The binder covered a surface of a bacterial ABC transporter ATPase formed mostly by helices and loops, with hydrophobic and charged side chains lying close together. It was a 65-residue minibinder that presented mainly its third helix, with some help from its second. All structures and binding effects described here were computed, not measured.

Target sequence: MNYKELPDHSRVWIYQSSRELSDKELTHIQQLGQHFIDNWATHGKALKASLDVFHKRFIVLFADEMAVKASGCSIDSSVHFFKELEGVFDIQLFDRMQIAFKDPSTGEITTKAMHQLVEEVEKGELPNDLKIFNNLVDTKEEFENKWEVPLMESWLAQSLQNTKS

Starting binder: MDWLALGRSLMEEYRRDAPRMSRATKEELERLFRRAKAELEKGSLEGRVLAVAIKHTIMKIRRNM

The two are predicted to dock like this:
């Protein structure tokens, strides 16, 4: 199932690879992902879900939870699947403190520790309107509309505000 | 901003909600809290970023409980 066929309220989990994935790796991940999706269930009911890869770097799981809600056990099994991907492809998928952004000079997607990025913006070494990927988006609607945003429109901007007012 | 007070408030929220979280979620948040506490006690920028990241992670989890 293509993620575009899922409703806008569908829940989203974004897993960011530590490196860009090759075209062969993308094909293998999609095959393994389809097998996982075909067997992903809660209380014996199949989840209405898809797994898709974006920008050769983000492995994204979608589920229509109004159809079938993922249990804690179903969520733990998805975590196990992504941990297996780490081993198969020799990548990191769980480093929550690495943020992806578009390099303003090249337009290419790269990553940096979040605190380093914030520091460089505070010092004026990177622009305030730097485009980042907000991997904390929760729904498909947010993924489509608020995933790639200027840093100042993201939750990360709260760490830049040294407001004394 | 009193960043230490924010960190303490987030820990109180976490403790209240933790019994309803999956094991994987609790393990991840506890690693983040340990690092955030150490960095906030130093007054580092990393501590501030960790505190904001934890805040928004908890908000996302709560919406999906």
């Amino acid at each position: 199932m293509n993620y575009k066929e899922l409703p806008d309220h569908s829940r989203v989990w974004i897993y960011q690879s530590s490196r860009e994935l090759s075209d062969k790796e993308l094909t293998h991940i999609q095959q393994l992902g389809q097998h996982f999706i075909d067997n992903w269930a809660t209380h014996g009911k199949a989840l209405k879900a898809s797994l898709d890869v974006f920008h050769k770097r983000f492995i994204v799981l979608f589920a229509d939870e109004m159809a079938v809600k993922a249990s804690g056990c179903s969520i733990d099994s998805s975590v196990h699947f992504f941990k297996e991907l780490e081993g198969v492809f020799d990548i990191q998928l769980f480093d929550r403190m690495q943020i992806a952004f578009k390099d303003p000079s090249t337009g290419e997607i790269t990553t940096k520790a979040m605190h380093q990025l914030v520091e460089e913006v505070e010092k004026g070494e990177l622009p305030n309107d730097l485009k980042i990927f907000n991997n904390l988006v929760d729904t498909k609607e947010e993924f489509e509309n608020k995933w790639e945003v200027p840093l100042m429109e993201s939750w990360l901007a709260q760490s830049l505000q040294n407001t004394k007012s | 901003m009193d960043w230490l007070a924010l960190g303490r408030s987030l820990m109180e929220e976490y403790r209240r909600d933790a019994p309803r979280m999956s094991r994987a979620t609790k393990e991840e948040l506890e690693r983040l809290f340990r690092r955030a506490k150490a960095e906030l006690e130093k007054g580092s920028l990393e501590g501030r970023v960790l505190a904001v990241a934890i805040k928004h992670t908890i908000m996302k989890i709560r919406r999906n409980m």

Each design was made from, and compared with, the running best, initially the starting binder. Edits always refer to binder residues.

## Design 1: K60Y/R63M

Binder K60 lay against target L136 and D138 and hydrogen-bonded to the V137 backbone, while binder R63 formed a salt bridge with D138. What K60Y/R63M produced was much weaker predicted binding. No reliable complex emerged. Removing both positive charges beside an acidic residue was a plausible cause, though neither edit was isolated.

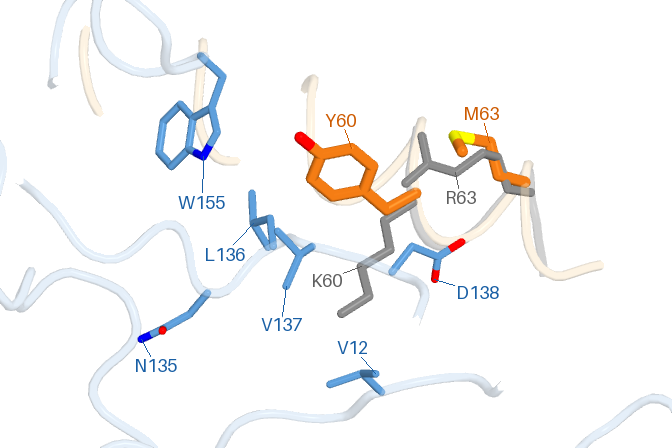
K60Y/R63M laid onto the earlier pose near target L136, V137 and D138, with old side chains gray, new ones orange and target residues blue. Dashes in these pictures mark polar contacts in a single prediction; some don't hold up in repeat predictions, and the text doesn't count them.

## Design 2: L45N

Binder L45, in the third helix, rested on target H115, V118 and E119. Under L45N, predicted affinity held steady, and the edit was not kept. Asparagine only grazed H115 and E119, suggesting that close hydrophobic packing here was dispensable.

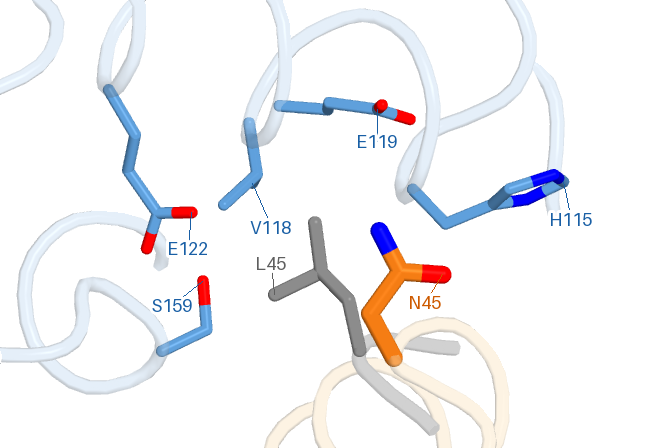
L45N beside target H115, V118 and E119.

## Design 3: A24S/V49I

Binder A24, in the second helix, touched target V79, and binder V49 sat among M97, M114, H115 and V118. With A24S/V49I in place, the target was predicted to be engaged far worse than by the running best. The complex could not be modelled with confidence. Isoleucine may have crowded an enclosed site, but this design alone could not separate the edits.

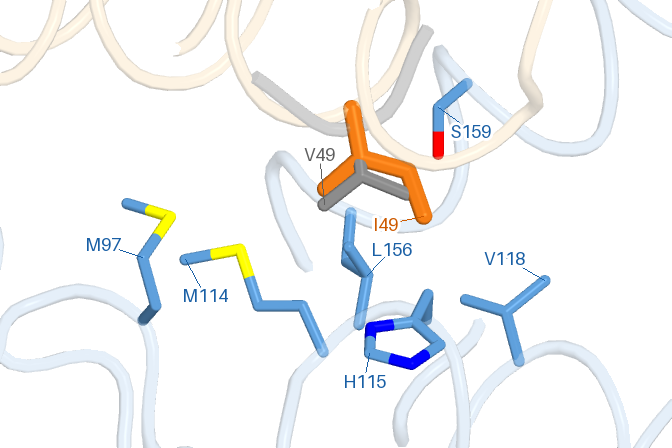
V49I near target M97, M114, H115 and V118.

## Design 4: A24S

The alanine beside target V79 was next replaced on its own. As for A24S, the binder ended up binding better in the prediction and became the running best. Serine stayed against V79 and hydrogen-bonded to target D76 through both side chain and backbone, and binder S22 also bonded to D76. A small hydroxyl donor probably suited this carboxylate. The result also implicated V49I in the previous loss.

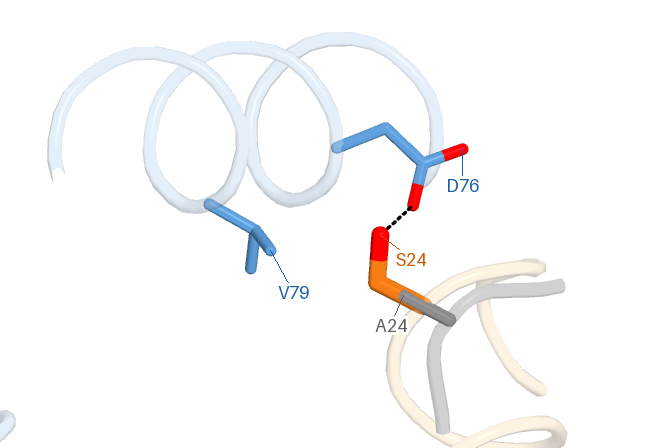
A24S beside target D76 and V79.

## Design 5: T57W/N64R

Binder T57 hydrogen-bonded to target R96, while binder N64 touched R11 and hydrogen-bonded to D138. Against the running best, T57W/N64R was predicted to be stronger, and both edits were carried forward.

Tryptophan lay against target R96 and L136. Arginine formed salt bridges with E65 and D138 and hydrogen bonds to the H9 and D138 backbones, despite approaching the like charge of R11. Broader packing, better charge pairing or both could have explained the gain.

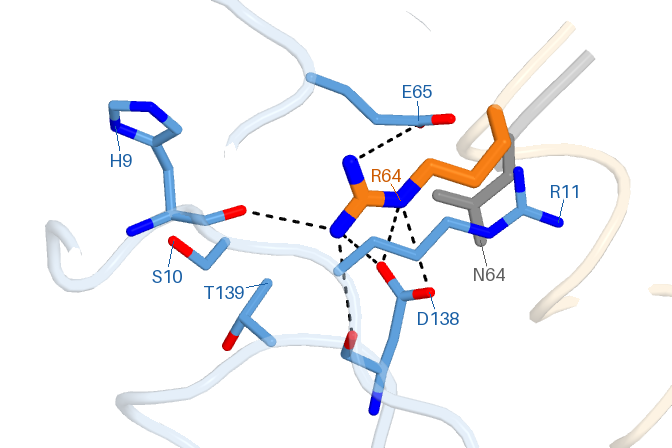
N64R among target H9, R11, E65 and D138.

## Design 6: S24A/R64N

These reversions concerned binder S24, bonded to target D76, and binder R64, paired with E65 and D138. When it came to S24A/R64N, predicted binding got worse. Alanine retained the backbone bond to D76 and asparagine still bonded to D138, but the hydroxyl bond and the salt bridges were gone. W57 evidently did not make up for the combined loss.

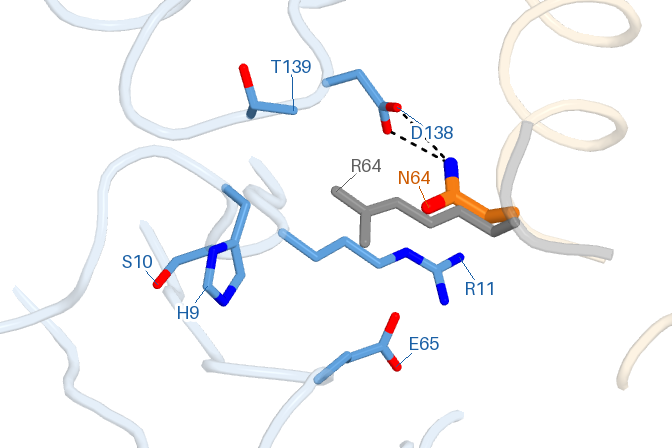
R64N near target R11, E65 and D138.

## Design 7: L45I/A53Y

Binder L45 contacted target H115, V118 and E119, whereas the small binder A53 met W155. What L45I/A53Y produced was tighter predicted binding, making it the running best.

Isoleucine kept the same partners as leucine. Tyrosine spread across target R96, M97, M114, L136 and W155 and hydrogen-bonded to R96, although binder K60 lost its bonds to the target backbone. Filling this largely hydrophobic patch seemed the likelier source of the gain, but the edits were not separated.

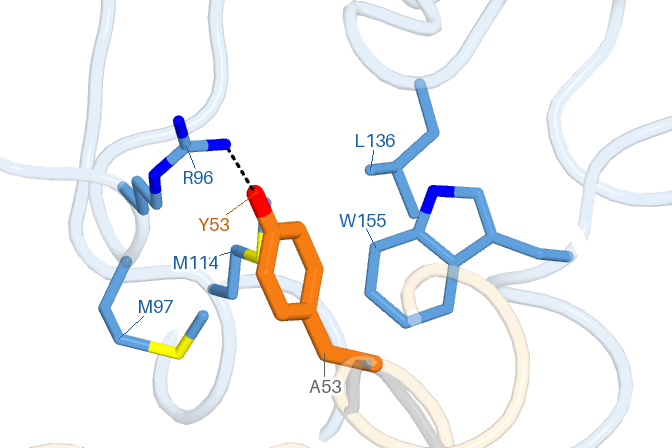
A53Y among target R96, M97, M114, L136 and W155.

## Design 8: R63A

By this stage, binder R63 only brushed target D138. Under R63A, computed affinity was essentially unchanged, and the running best stood. Alanine made no lasting contact, while binder K60 formed salt bridges with D138 and E142. Neighbouring basic residues apparently sufficed for this acidic patch.

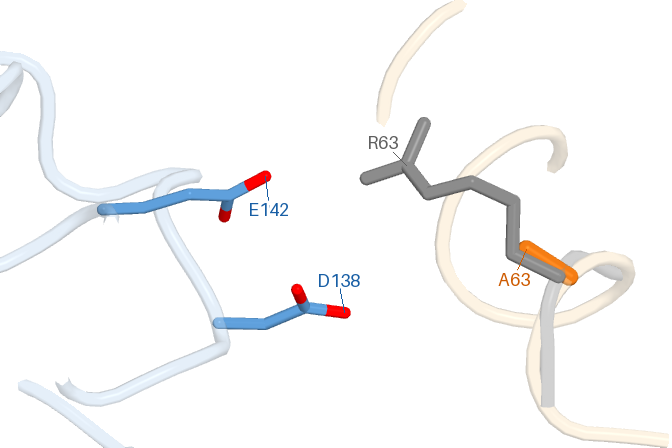
R63A near target D138 and E142.

## Design 9: E28V/R48F

Binder E28 formed a salt bridge with target R96; binder R48 formed one with E122 and bonded to the S159 backbone. With E28V/R48F in place, modelled engagement was far worse than for the running best. The binder shifted, leaving valine against target K83 and F94 and phenylalanine against S159. These nonpolar contacts apparently could not replace the charge pairs.

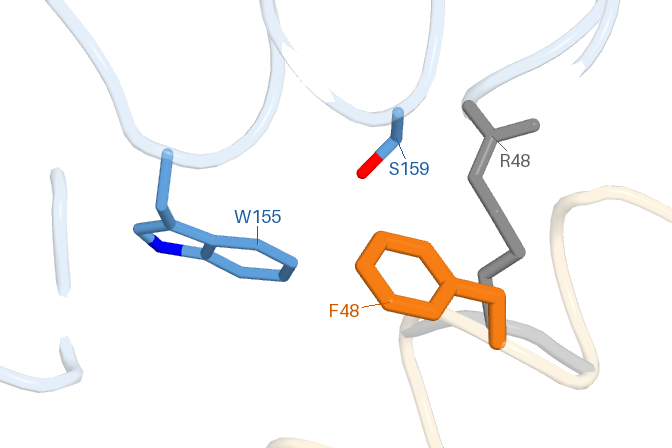
R48F near target W155 and S159, with the old binder laid onto the new pose.

## Design 10: R23Q

Binder R23 had only marginal contact with target D76. After R23Q, the binder was expected to bind about as well as before, and the edit was not retained. Glutamine was equally peripheral, so the positive charge had probably contributed little.

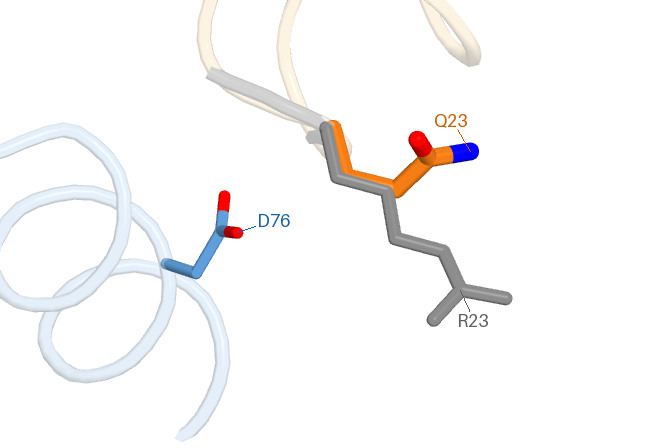
R23Q near target D76.

## Design 11: S24A/L50S

Binder S24 bonded to target D76, and binder L50 leaned on M97. Relative to the running best, S24A/L50S was computed to be equivalent and was not adopted. The hydroxyl bond to D76 disappeared, and S50 scarcely reached M97. However, binder S22 and the R23 backbone gained bonds to D76, which may have compensated. Neither S24 nor L50 appeared essential in this setting.

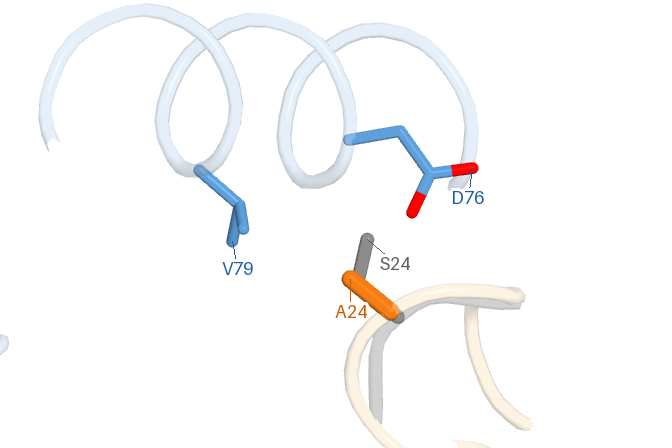
S24A beside target D76 and V79.

## Design 12: E46D/R48E

Binder E46 lay against target H115, and binder R48 paired with E122. When it came to E46D/R48E, modelled binding weakened. Aspartate touched M97 and hydrogen-bonded to H115, but E48 found no stable partner. The binder shifted, and its V49 lost contact with H115 and V118. Repulsion between E48 and target E122 was a reasonable, though unisolated, explanation.

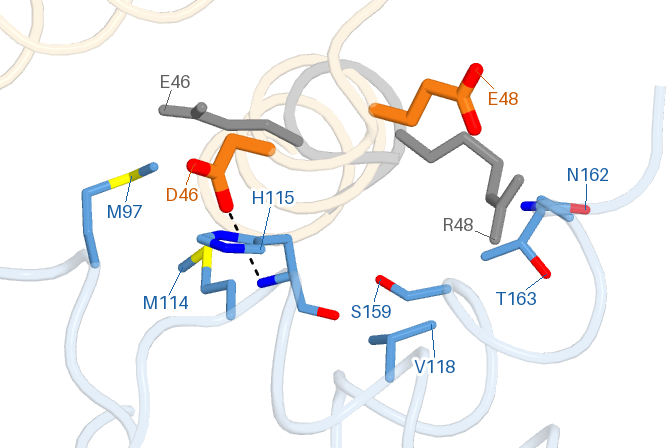
R48E and E46D near target M97, H115, V118 and S159.

## Design 13: S24A/Y53A

Binder S24 bonded to target D76, while binder Y53 covered the patch between R96 and W155. What S24A/Y53A produced was weaker predicted binding. Alanine at 53 reached only M97 and W155, giving up R96, M114 and L136. Since S24A had been tolerated in design 11, removal of the ring was the likelier cause.

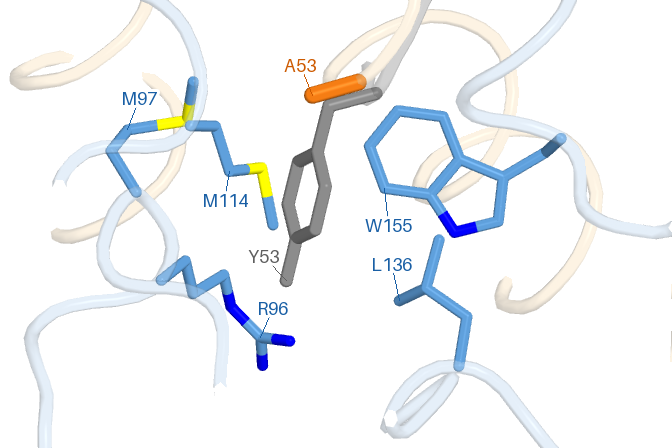
Y53A among target R96, M97, M114, L136 and W155.

## Design 14: E28A/R48S

Binder E28 and R48 paired with target R96 and E122, respectively. Under E28A/R48S, predicted affinity fell sharply, and no dependable binding arrangement was found. As in design 9, both salt bridges had been removed. A similar loss with small replacements suggested that the missing charges mattered more than added bulk.

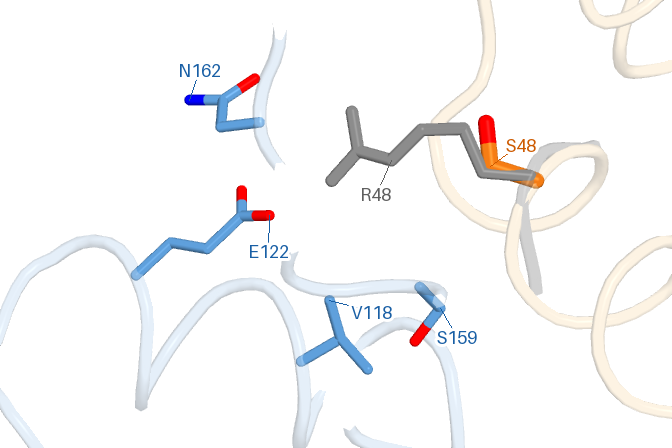
R48S laid onto the earlier pose near target V118, E122 and S159.

## Design 15: R48K/H56D

Binder R48 reached target E122 and S159, while binder H56 lay against W155 and Q158 and hydrogen-bonded to the latter. With R48K/H56D in place, the target was expected to be engaged far less well. The binder's placement was uncertain. Lysine preserves charge but not arginine's hydrogen-bonding geometry, and aspartate puts a charge where a ring had met tryptophan, so either edit could have been responsible.

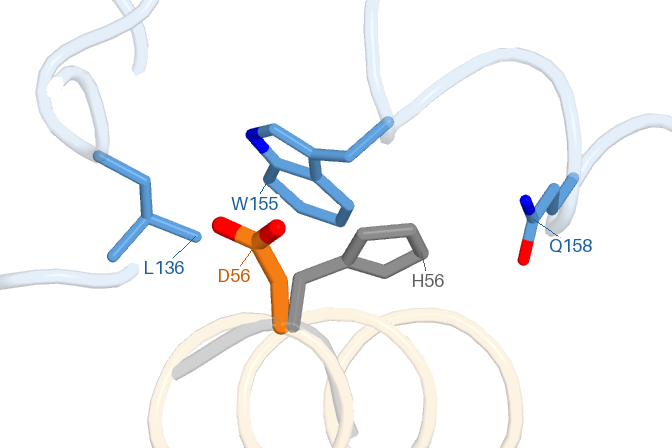
H56D laid onto the earlier pose near target L136, W155 and Q158.

## Design 16: L50V/Y53L

Binder L50 touched target M97, and binder Y53 both covered the hydrophobic patch and bonded to R96. As for L50V/Y53L, predicted binding ended up about the same, and the running best was retained. Valine still met M97, as binder V49 now did, while leucine contacted R96, L136 and W155. Hydrophobic bulk at 53 thus seemed more important than the tyrosine hydroxyl.

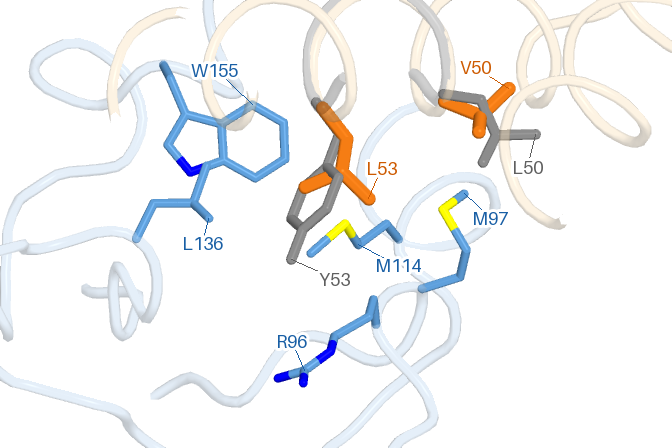
Y53L and L50V near target R96, M97, L136 and W155.

## Design 17: M1H

Binder M1, at the amino terminus, had no persistent target contact. Compared with the running best, M1H was predicted to be equivalent and was not kept. Histidine likewise stayed off the interface, which probably explained the lack of effect.

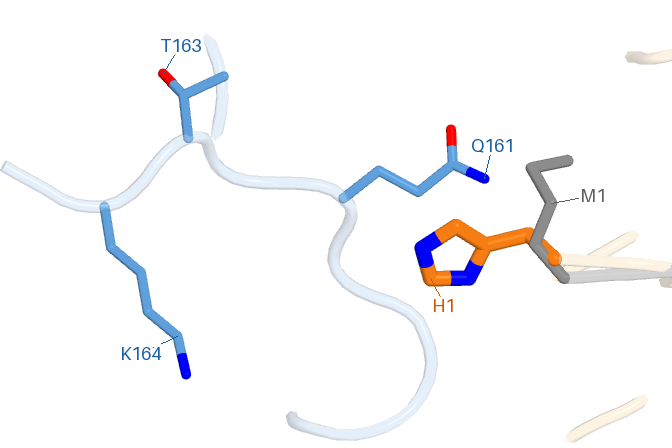
M1H with target Q161, T163 and K164.

## Design 18: E28F

Binder E28 supplied the salt bridge to target R96. When it came to E28F, predicted binding got worse. Phenylalanine rested against R96 without pairing its charge. Binder S22 also lost contact with G72 and I75, and S24 lost its backbone bond to D76. This single edit suggested that the acid helped anchor the second helix.

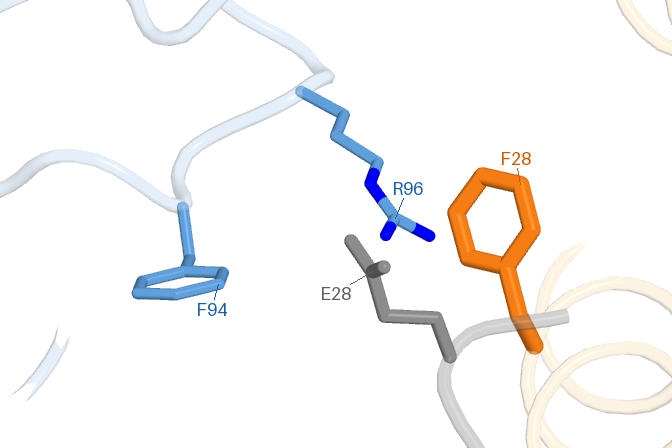
E28F beside target F94 and R96.

## Design 19: Y53F/W57D

Binder Y53 and W57 both lay against target R96 and L136, with the tyrosine also hydrogen-bonding to R96. What Y53F/W57D produced was weaker computed binding. Phenylalanine kept most of the packing, and aspartate formed a salt bridge with R96 but left L136. Binder R48 also lost its pairing with E122. Because leucine had been tolerated at 53, losing the tryptophan was the more probable cause.

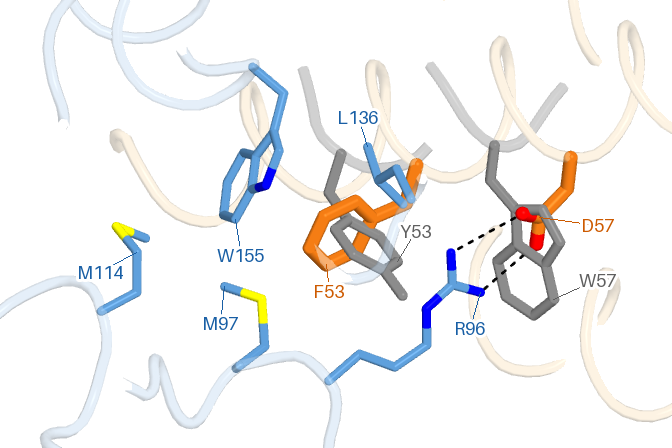
Y53F and W57D near target R96, M97, L136 and W155.

## What the target favored

The best design overall was design 7, carrying A24S/L45I/A53Y/T57W/N64R, and it was predicted to bind far better than the starting binder.

Final binder: MDWLALGRSLMEEYRRDAPRMSRSTKEELERLFRRAKAELEKGSIEGRVLAVYIKHWIMKIRRRM

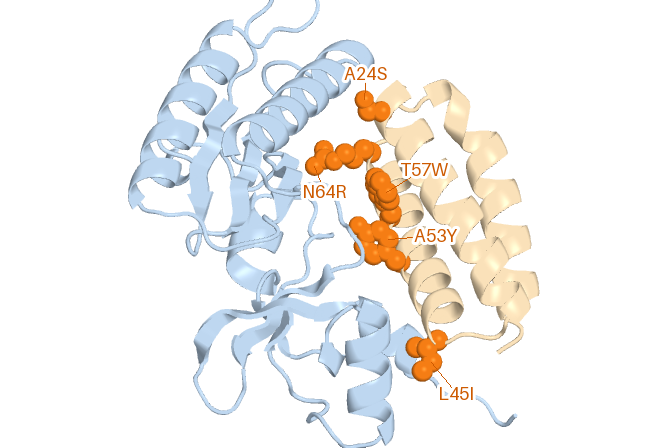
The whole final complex, with the target pale blue, the binder pale orange and side chains that differ from the start as orange spheres.

The predictions favored a hydrophobic centre on the third helix: a large side chain at binder 53, tyrosine or leucine, against target L136 and W155, with tryptophan at 57 over R96 and L136. They also supported keeping the compact V49 against M114, H115 and V118, and H56 against W155 and Q158. Binder V52 lay beside W155 too, but was never varied.

Around this centre, the predictions favored complementary charges: binder E28 for target R96, R48 for E122, and basic residues at 60 and 64 near D138 and E65. Serine at 24 suited D76, although it was not always needed. Positions 1, 23, 45, 50 and, in the later background, 63 tolerated the substitutions tried.

The changes to avoid were removing the acid at 28, replacing R48, enlarging V49, shrinking 53 to alanine, placing aspartate at 56 or 57, and neutralizing 60 and 63 together. Of these, only the first was shown by a single edit; the rest were inferred from paired edits.